Designing a minibinder against a TusA family sulfurtransferase

The surface this binder covers is a mostly helical, hydrophobic patch, edged by charged side chains and a short loop. It belongs to a sulfurtransferase TusA family protein from Alphaproteobacteria. All structures and binding effects here are computed, not measured.

Target sequence: MHSTTPRQDSTVPDFHLDITDQVCPLTFVRTKLVIERMAPGQVVEVRLKGAEPLENVPRSVKEFGHSVLSLEAEGPSNGPNDIHILLIRKEKA

Starting binder, 88 residues: PMRTLRFIRRLAAKYKRKLVKKLEDFMVNLILDNPELSADQIAERIAPRASKYMKEAAKKSPKAKREVYDFGMYAKLYILKNLDAENQ

Folding the sequences together gives this model.
Amino acid sequence: MHSTTPRQDSTVPDFHLDITDQVCPLTFVRTKLVIERMAPGQVVEVRLKGAEPLENVPRSVKEFGHSVLSLEAEGPSNGPNDIHILLIRKEKA
Amino acid sequence: PMRTLRFIRRLAAKYKRKLVKKLEDFMVNLILDNPELSADQIAERIAPRASKYMKEAAKKSPKAKREVYDFGMYAKLYILKNLDAENQ
Repeated sequence: MHSTTPRQDSTVPDFHLDITDQVCPLTFVRTKLVIERMAPGQVVEVRLKGAEPLENVPRSVKEFGHSVLSLEAEGPSNGPNDIHILLIRKEKA
Repeated sequence: PMRTLRFIRRLAAKYKRKLVKKLEDFMVNLILDNPELSADQIAERIAPRASKYMKEAAKKSPKAKREVYDFGMYAKLYILKNLDAENQ
């Protein structure tokens, strides 16, 4: 049965990770371990906060060859101590 | 845990930086002194000391901070992937 649904967007998270209680570089280390279990094209949603994780995690993700699809504050305020949602797509290894 | 310790020592040597050496020594002693701890527990105990040395390194230069970060990252990745299996 074929149905008319919107095209699936690759930004829909397949995995979720909360590292709001972690300090660098363990923040990225835990993120990388999740990415390693993913298939190429899959997306993980990472919940994080703090000036250092917000700088270091997206940078390290890109340096390991994966895509940062977005990084946005979860709520209305956008300070470094506010929780942010980072979407990462695993790229072909 | 000879393979894990060897890896950590060889990795640290690549950086030639005092704060990396200090962090290496902390990791090695922690692993040797705590054979009952899992890799995850070891990594959790490393995290505050790595953060402290990153902040100390930042006072010297952005390059120093980055080298401590990179060493800590790669060493913890190896620990989390290999230490428990090596200790079986």

The binder's third helix lies against target C24, L26 and R30, while its fourth covers the patch around P25, V29, L33 and F64. Each design applies swaps to the current lead, initially the starting binder. Swaps always name binder positions.

Q: Binder M54 rests on target C24, and binder L77 on target V29, K32 and L33. What do M54L and L77E do together?

A: The design is predicted to bind worse, with no reliable placement on the target. Lost hydrophobic contact could be responsible, but neither swap is tested alone.

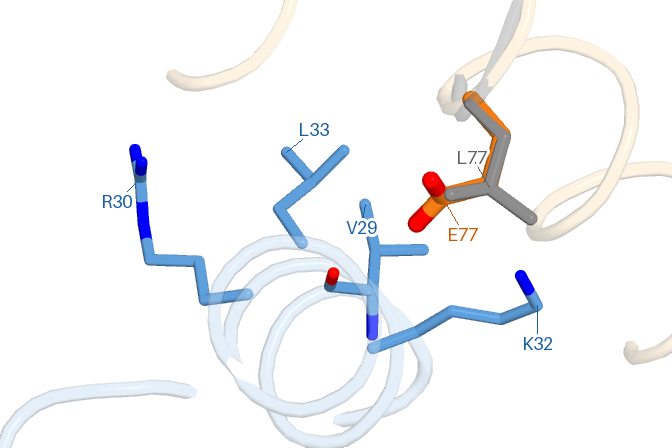
L77E overlaid on the earlier pose near target V29, K32 and L33, with the old side chain gray, the new one orange and target residues blue. Each close-up shows one of several predicted models, with close polar atoms joined by dashes; only those that persist from model to model count as bonds in the text.

Q: Binder G72, in the fourth helix, grazes target P25. What follows from G72P?

A: Predicted binding is worse, and the pose becomes uncertain. Proline lacks the backbone hydrogen that a helix needs, so it probably distorts this one.

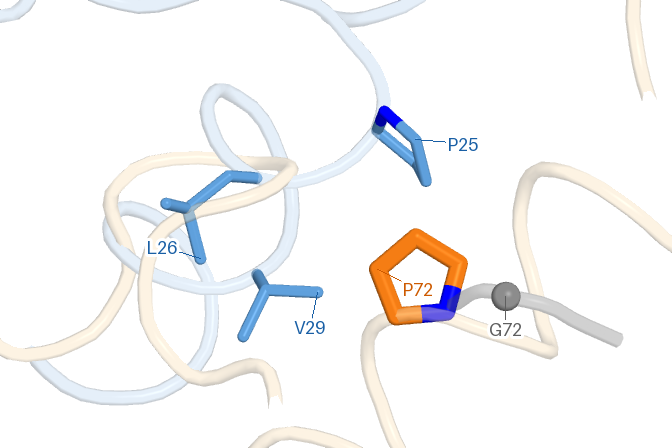
G72P overlaid on the earlier pose, near target P25, L26 and V29.

Q: Binder K18 and E24, in the second helix, make no lasting target contact. How do K18P and E24A fare?

A: This pair is predicted to bind better and joins the current lead. Neither new residue engages the target, so contacts explain neither the gain nor which swap supplies it.

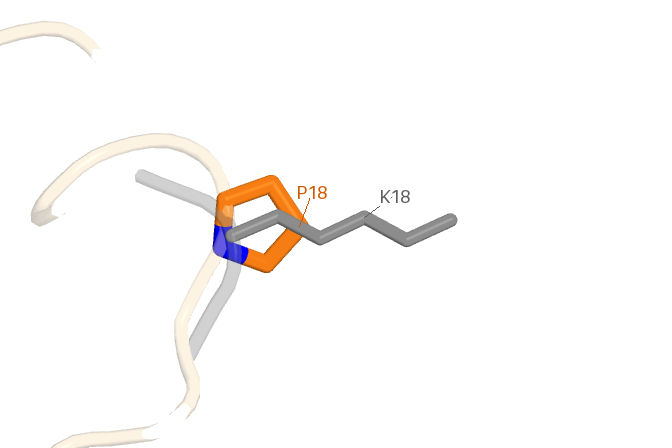
K18P, with no target residue close enough to draw.

Q: Binder R17 sits in a loop, without steady target contact. What happens with R17E?

A: The charge reversal is predicted to bind worse, and no dependable pose emerges. Interface contacts offer no explanation.

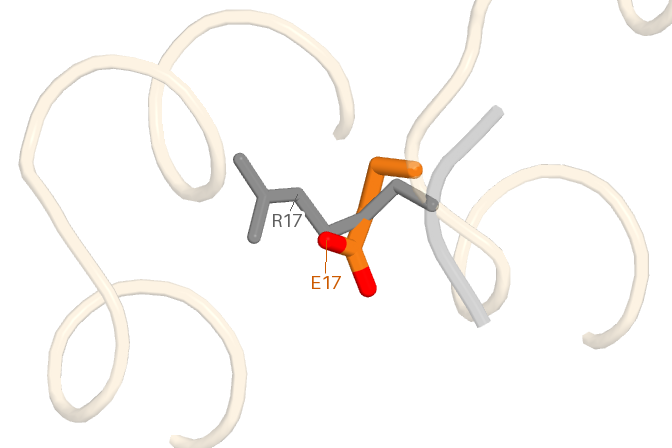
R17E, with no target residue in range.

Q: Binder L77 lies against target V29, K32 and L33. What about L77P?

A: Far worse binding is predicted, with no settled pose. The likely cause is proline disrupting the fourth helix where it meets the target.

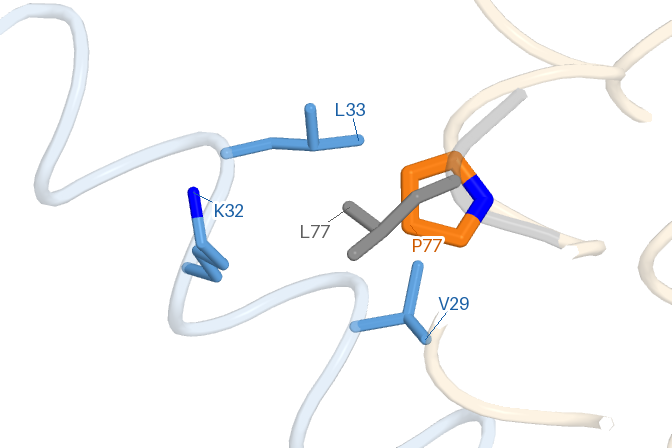
L77P overlaid on the earlier pose, near target V29, K32 and L33.

Q: Binder E44 hydrogen-bonds to target Q22 and forms a salt bridge with R30. Binder K81 touches target L33 and pairs with E36, near the like-charged K32. What comes of E44Q with K81I?

A: Together they are predicted to bind far worse, and the placement is unreliable. Both remove a charge used in a salt bridge, which may matter, though their shares are unknown.

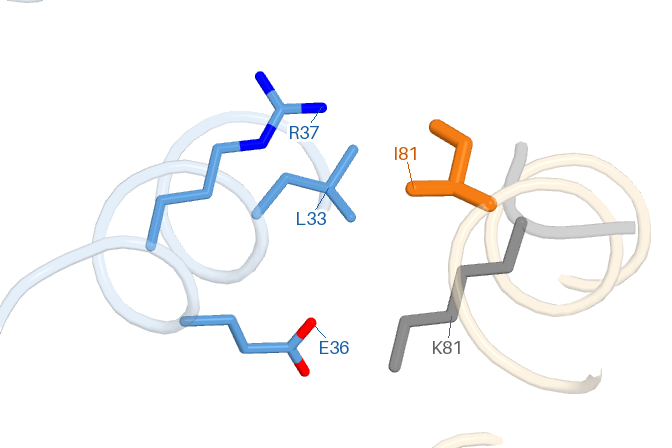
K81I beside target L33, E36 and R37.

Q: Binder K65 pairs with target E52, and binder K81 with target E36. How does K65R plus K81H do?

A: The prediction is far worse binding, without a trustworthy pose. Arginine stays positive, whereas histidine is shorter and mostly neutral, so losing the bridge to target E36 is plausible. K65R could also contribute.

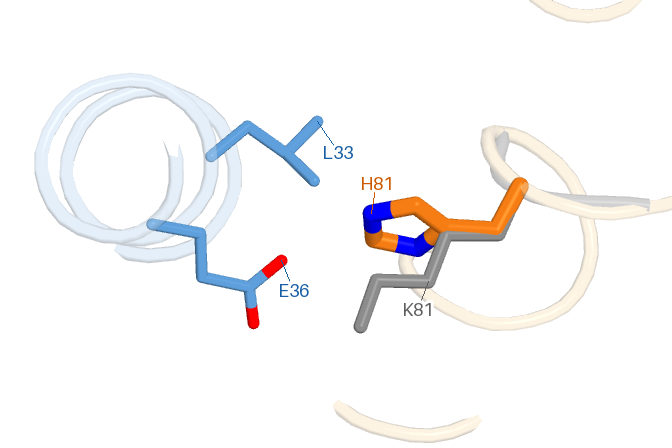
K81H overlaid on the earlier pose, near target L33 and E36.

Q: Binder A13, in the first helix, and P48, in the third, have no steady hold on the target. What do A13K and P48K bring?

A: The design is predicted to bind far worse and finds no convincing pose. Contacts do not explain this, although either lysine might alter the binder's fold.

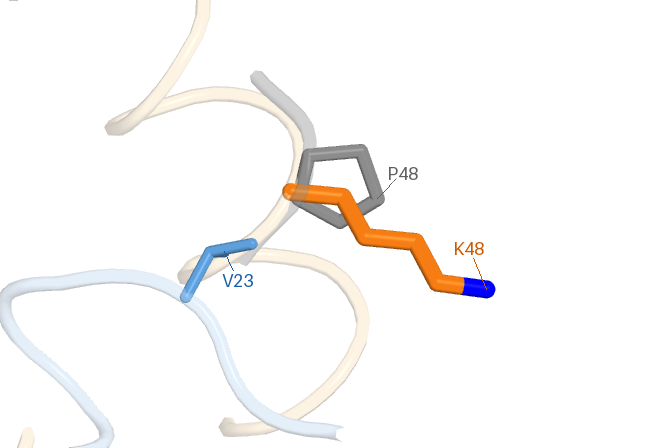
P48K overlaid on the earlier pose, near target V23.

Q: Binder A47, in the third helix, sits against target L26. What is the effect of A47F?

A: Predicted binding is far worse, and the complex cannot be placed with confidence. There is probably too little room for the ring, even beside a hydrophobic partner.

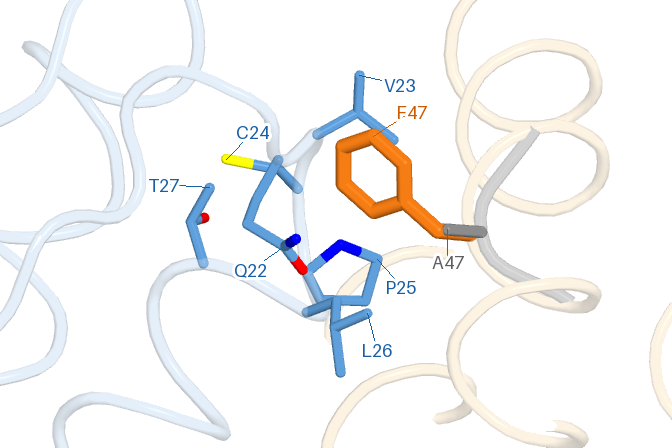
A47F overlaid on the earlier pose, near target Q22, V23, C24, P25 and L26.

Q: One helical turn earlier, binder A43 just brushes target L26. What does A43R do?

A: It is predicted to bind far worse, with the pose in doubt. A long, positive side chain may crowd target L26 or repel the nearby R30.

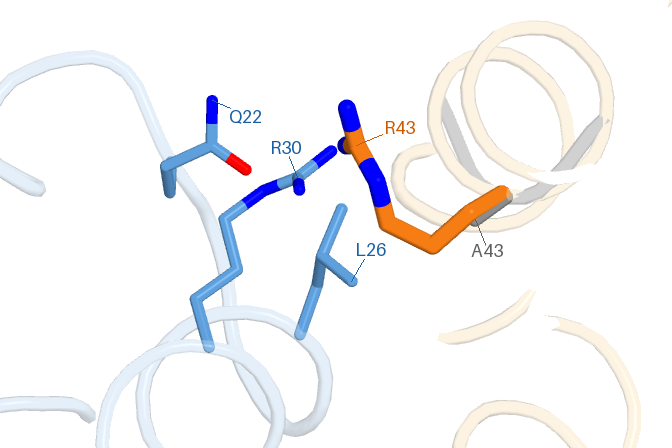
A43R overlaid on the earlier pose, near target Q22, L26 and R30.

Q: Binder K76, in the fourth helix, leans on target L26 and V29. How does K76V compare?

A: It is predicted to bind far better and is carried into the current lead. V76 keeps the contact with target V29 but not L26, and binder A50 now meets target P25. Replacing a long, charged side chain with a compact, nonpolar one probably lets the hydrophobic surfaces fit more closely.

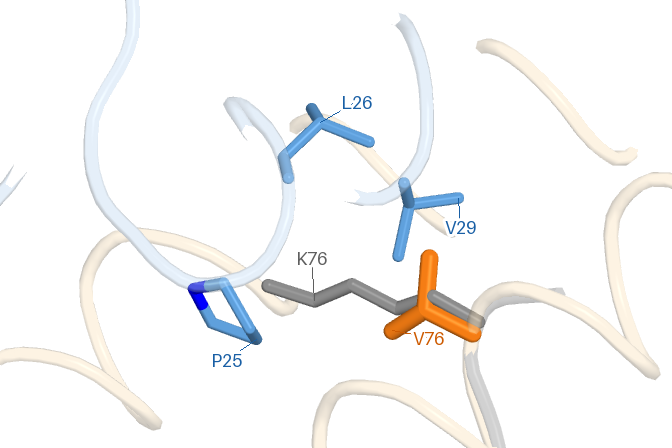
K76V beside target P25, L26 and V29.

Q: Binder R17 still has no regular partner on the target. What happens with R17N?

A: Predicted binding is about the same, so the current lead stays. N17 makes no steady contact either. Arginine appears dispensable here, and the earlier loss may reflect glutamate's negative charge.

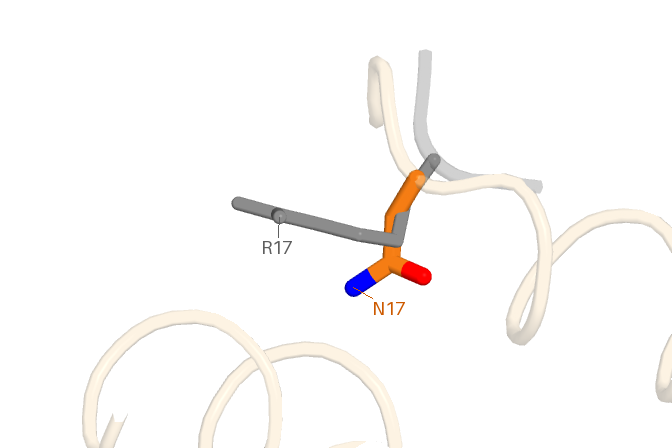
R17N, with no target residue near enough to show.

Q: Binder A47 still rests on target L26. What about A47H?

A: This design is predicted to bind far worse. H47 touches target V23 and L26 and hydrogen-bonds to the V23 backbone, while binder K65 gains packing against target E52. However, binder S51 loses target V23, and binder K81 loses target L33. The larger residue seems to shift the binder, so added contacts need not mean a better fit.

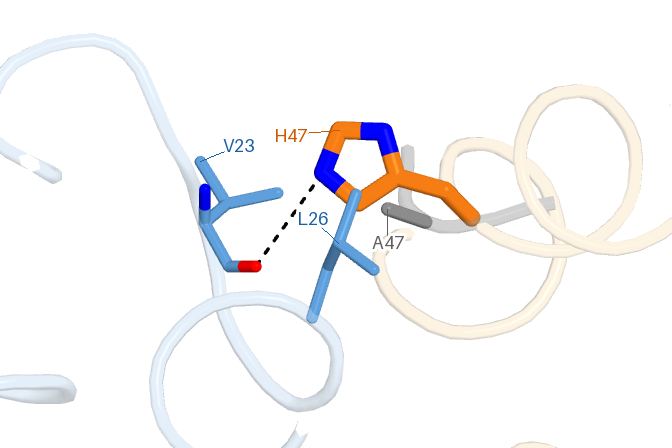
A47H beside target V23 and L26.

Q: Binder A47 touches target L26, and binder S51 touches target V23. What results from A47D with S51V?

A: Far worse binding is predicted. D47 contacts target V23 and L26 and hydrogen-bonds to the L26 backbone. V51 retains target V23, but binder K81 slips off target L33. Crowding at position 47 would fit all its variants, though S51V may share the blame.

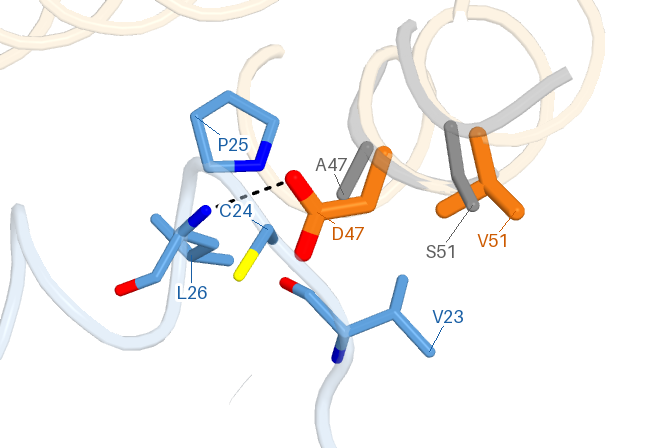
A47D and S51V beside target V23, C24, P25 and L26.

Q: Binder E44 hydrogen-bonds to target Q22, lies against L26 and pairs with R30. What does E44T change?

A: The design is predicted to bind about as well, and the swap is not kept. T44 only skims target L26 and R30, so glutamate's interactions look optional, perhaps because binder D40 also pairs with R30. This hints, without proof, that K81I drove the earlier loss alongside E44Q.

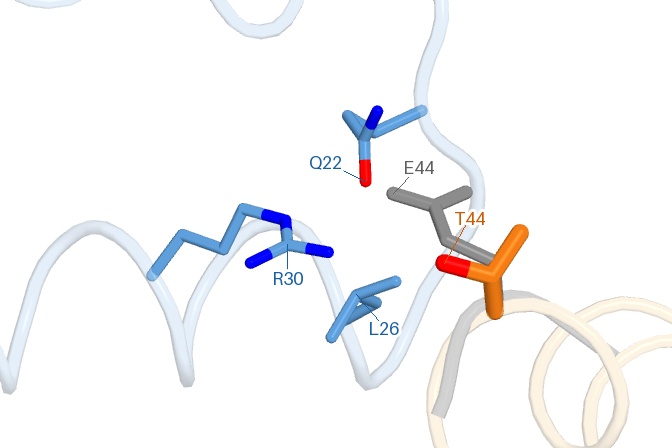
E44T beside target Q22, L26 and R30.

Q: Binder E36, in a loop, has no steady target contact, while binder L77 covers target V29, K32 and L33. How do E36D and L77D fare?

A: Predicted binding is essentially unchanged, and the current lead stands. D36 stays free of the target. D77 forms a salt bridge with target K32, though near the like-charged target E36, and this may offset the lost packing. An acid can thus be tolerated here, so the loss with L77E may involve M54L, glutamate's greater length or the different lead.

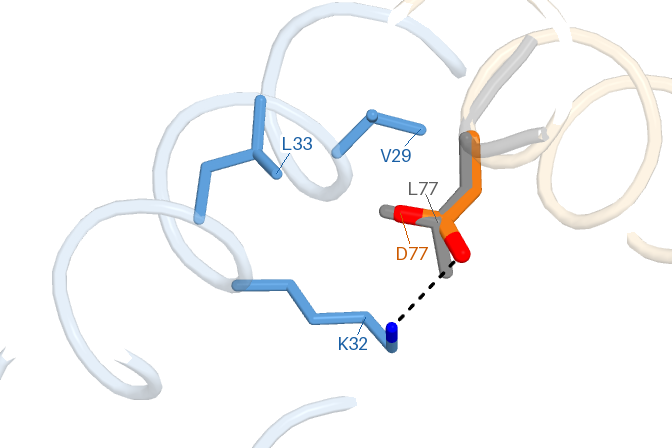
L77D beside target V29, K32 and L33.

The best design overall carries K18P, E24A and K76V. It is predicted to bind far better than the starting binder, with a confidently modelled interface.

Final sequence: PMRTLRFIRRLAAKYKRPLVKKLADFMVNLILDNPELSADQIAERIAPRASKYMKEAAKKSPKAKREVYDFGMYAVLYILKNLDAENQ

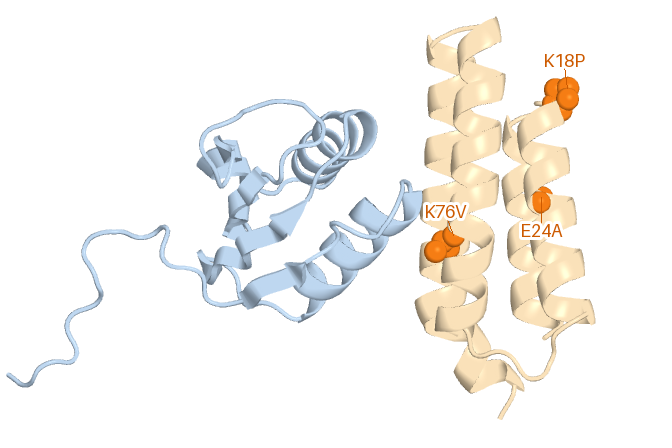
The final complex, with the target pale blue, the binder pale orange and side chains changed from the start as orange spheres.

The predictions favor a close hydrophobic fit along the binder's fourth helix. Binder Y69 covers target C24, P25 and N56 and hydrogen-bonds to S60. Binder M73 and Y74 meet target F64, and binder L80 meets target L33, though these residues are never varied. The clearest single gain is a compact, nonpolar valine at binder position 76, against target V29. Position 77 accepts leucine or, alongside E36D, aspartate. In the third helix, alanine is favored at 43 and 47, facing target L26.

Around the rim, binder D40, K65, R66 and K81 pair with target R30, E52, E63 and E36, respectively. The predictions favor keeping both lysines, although the evidence comes from paired swaps, while binder E44 can give way to threonine. They disfavor proline within the fourth helix, arginine at 43, larger side chains at 47 and glutamate at 17.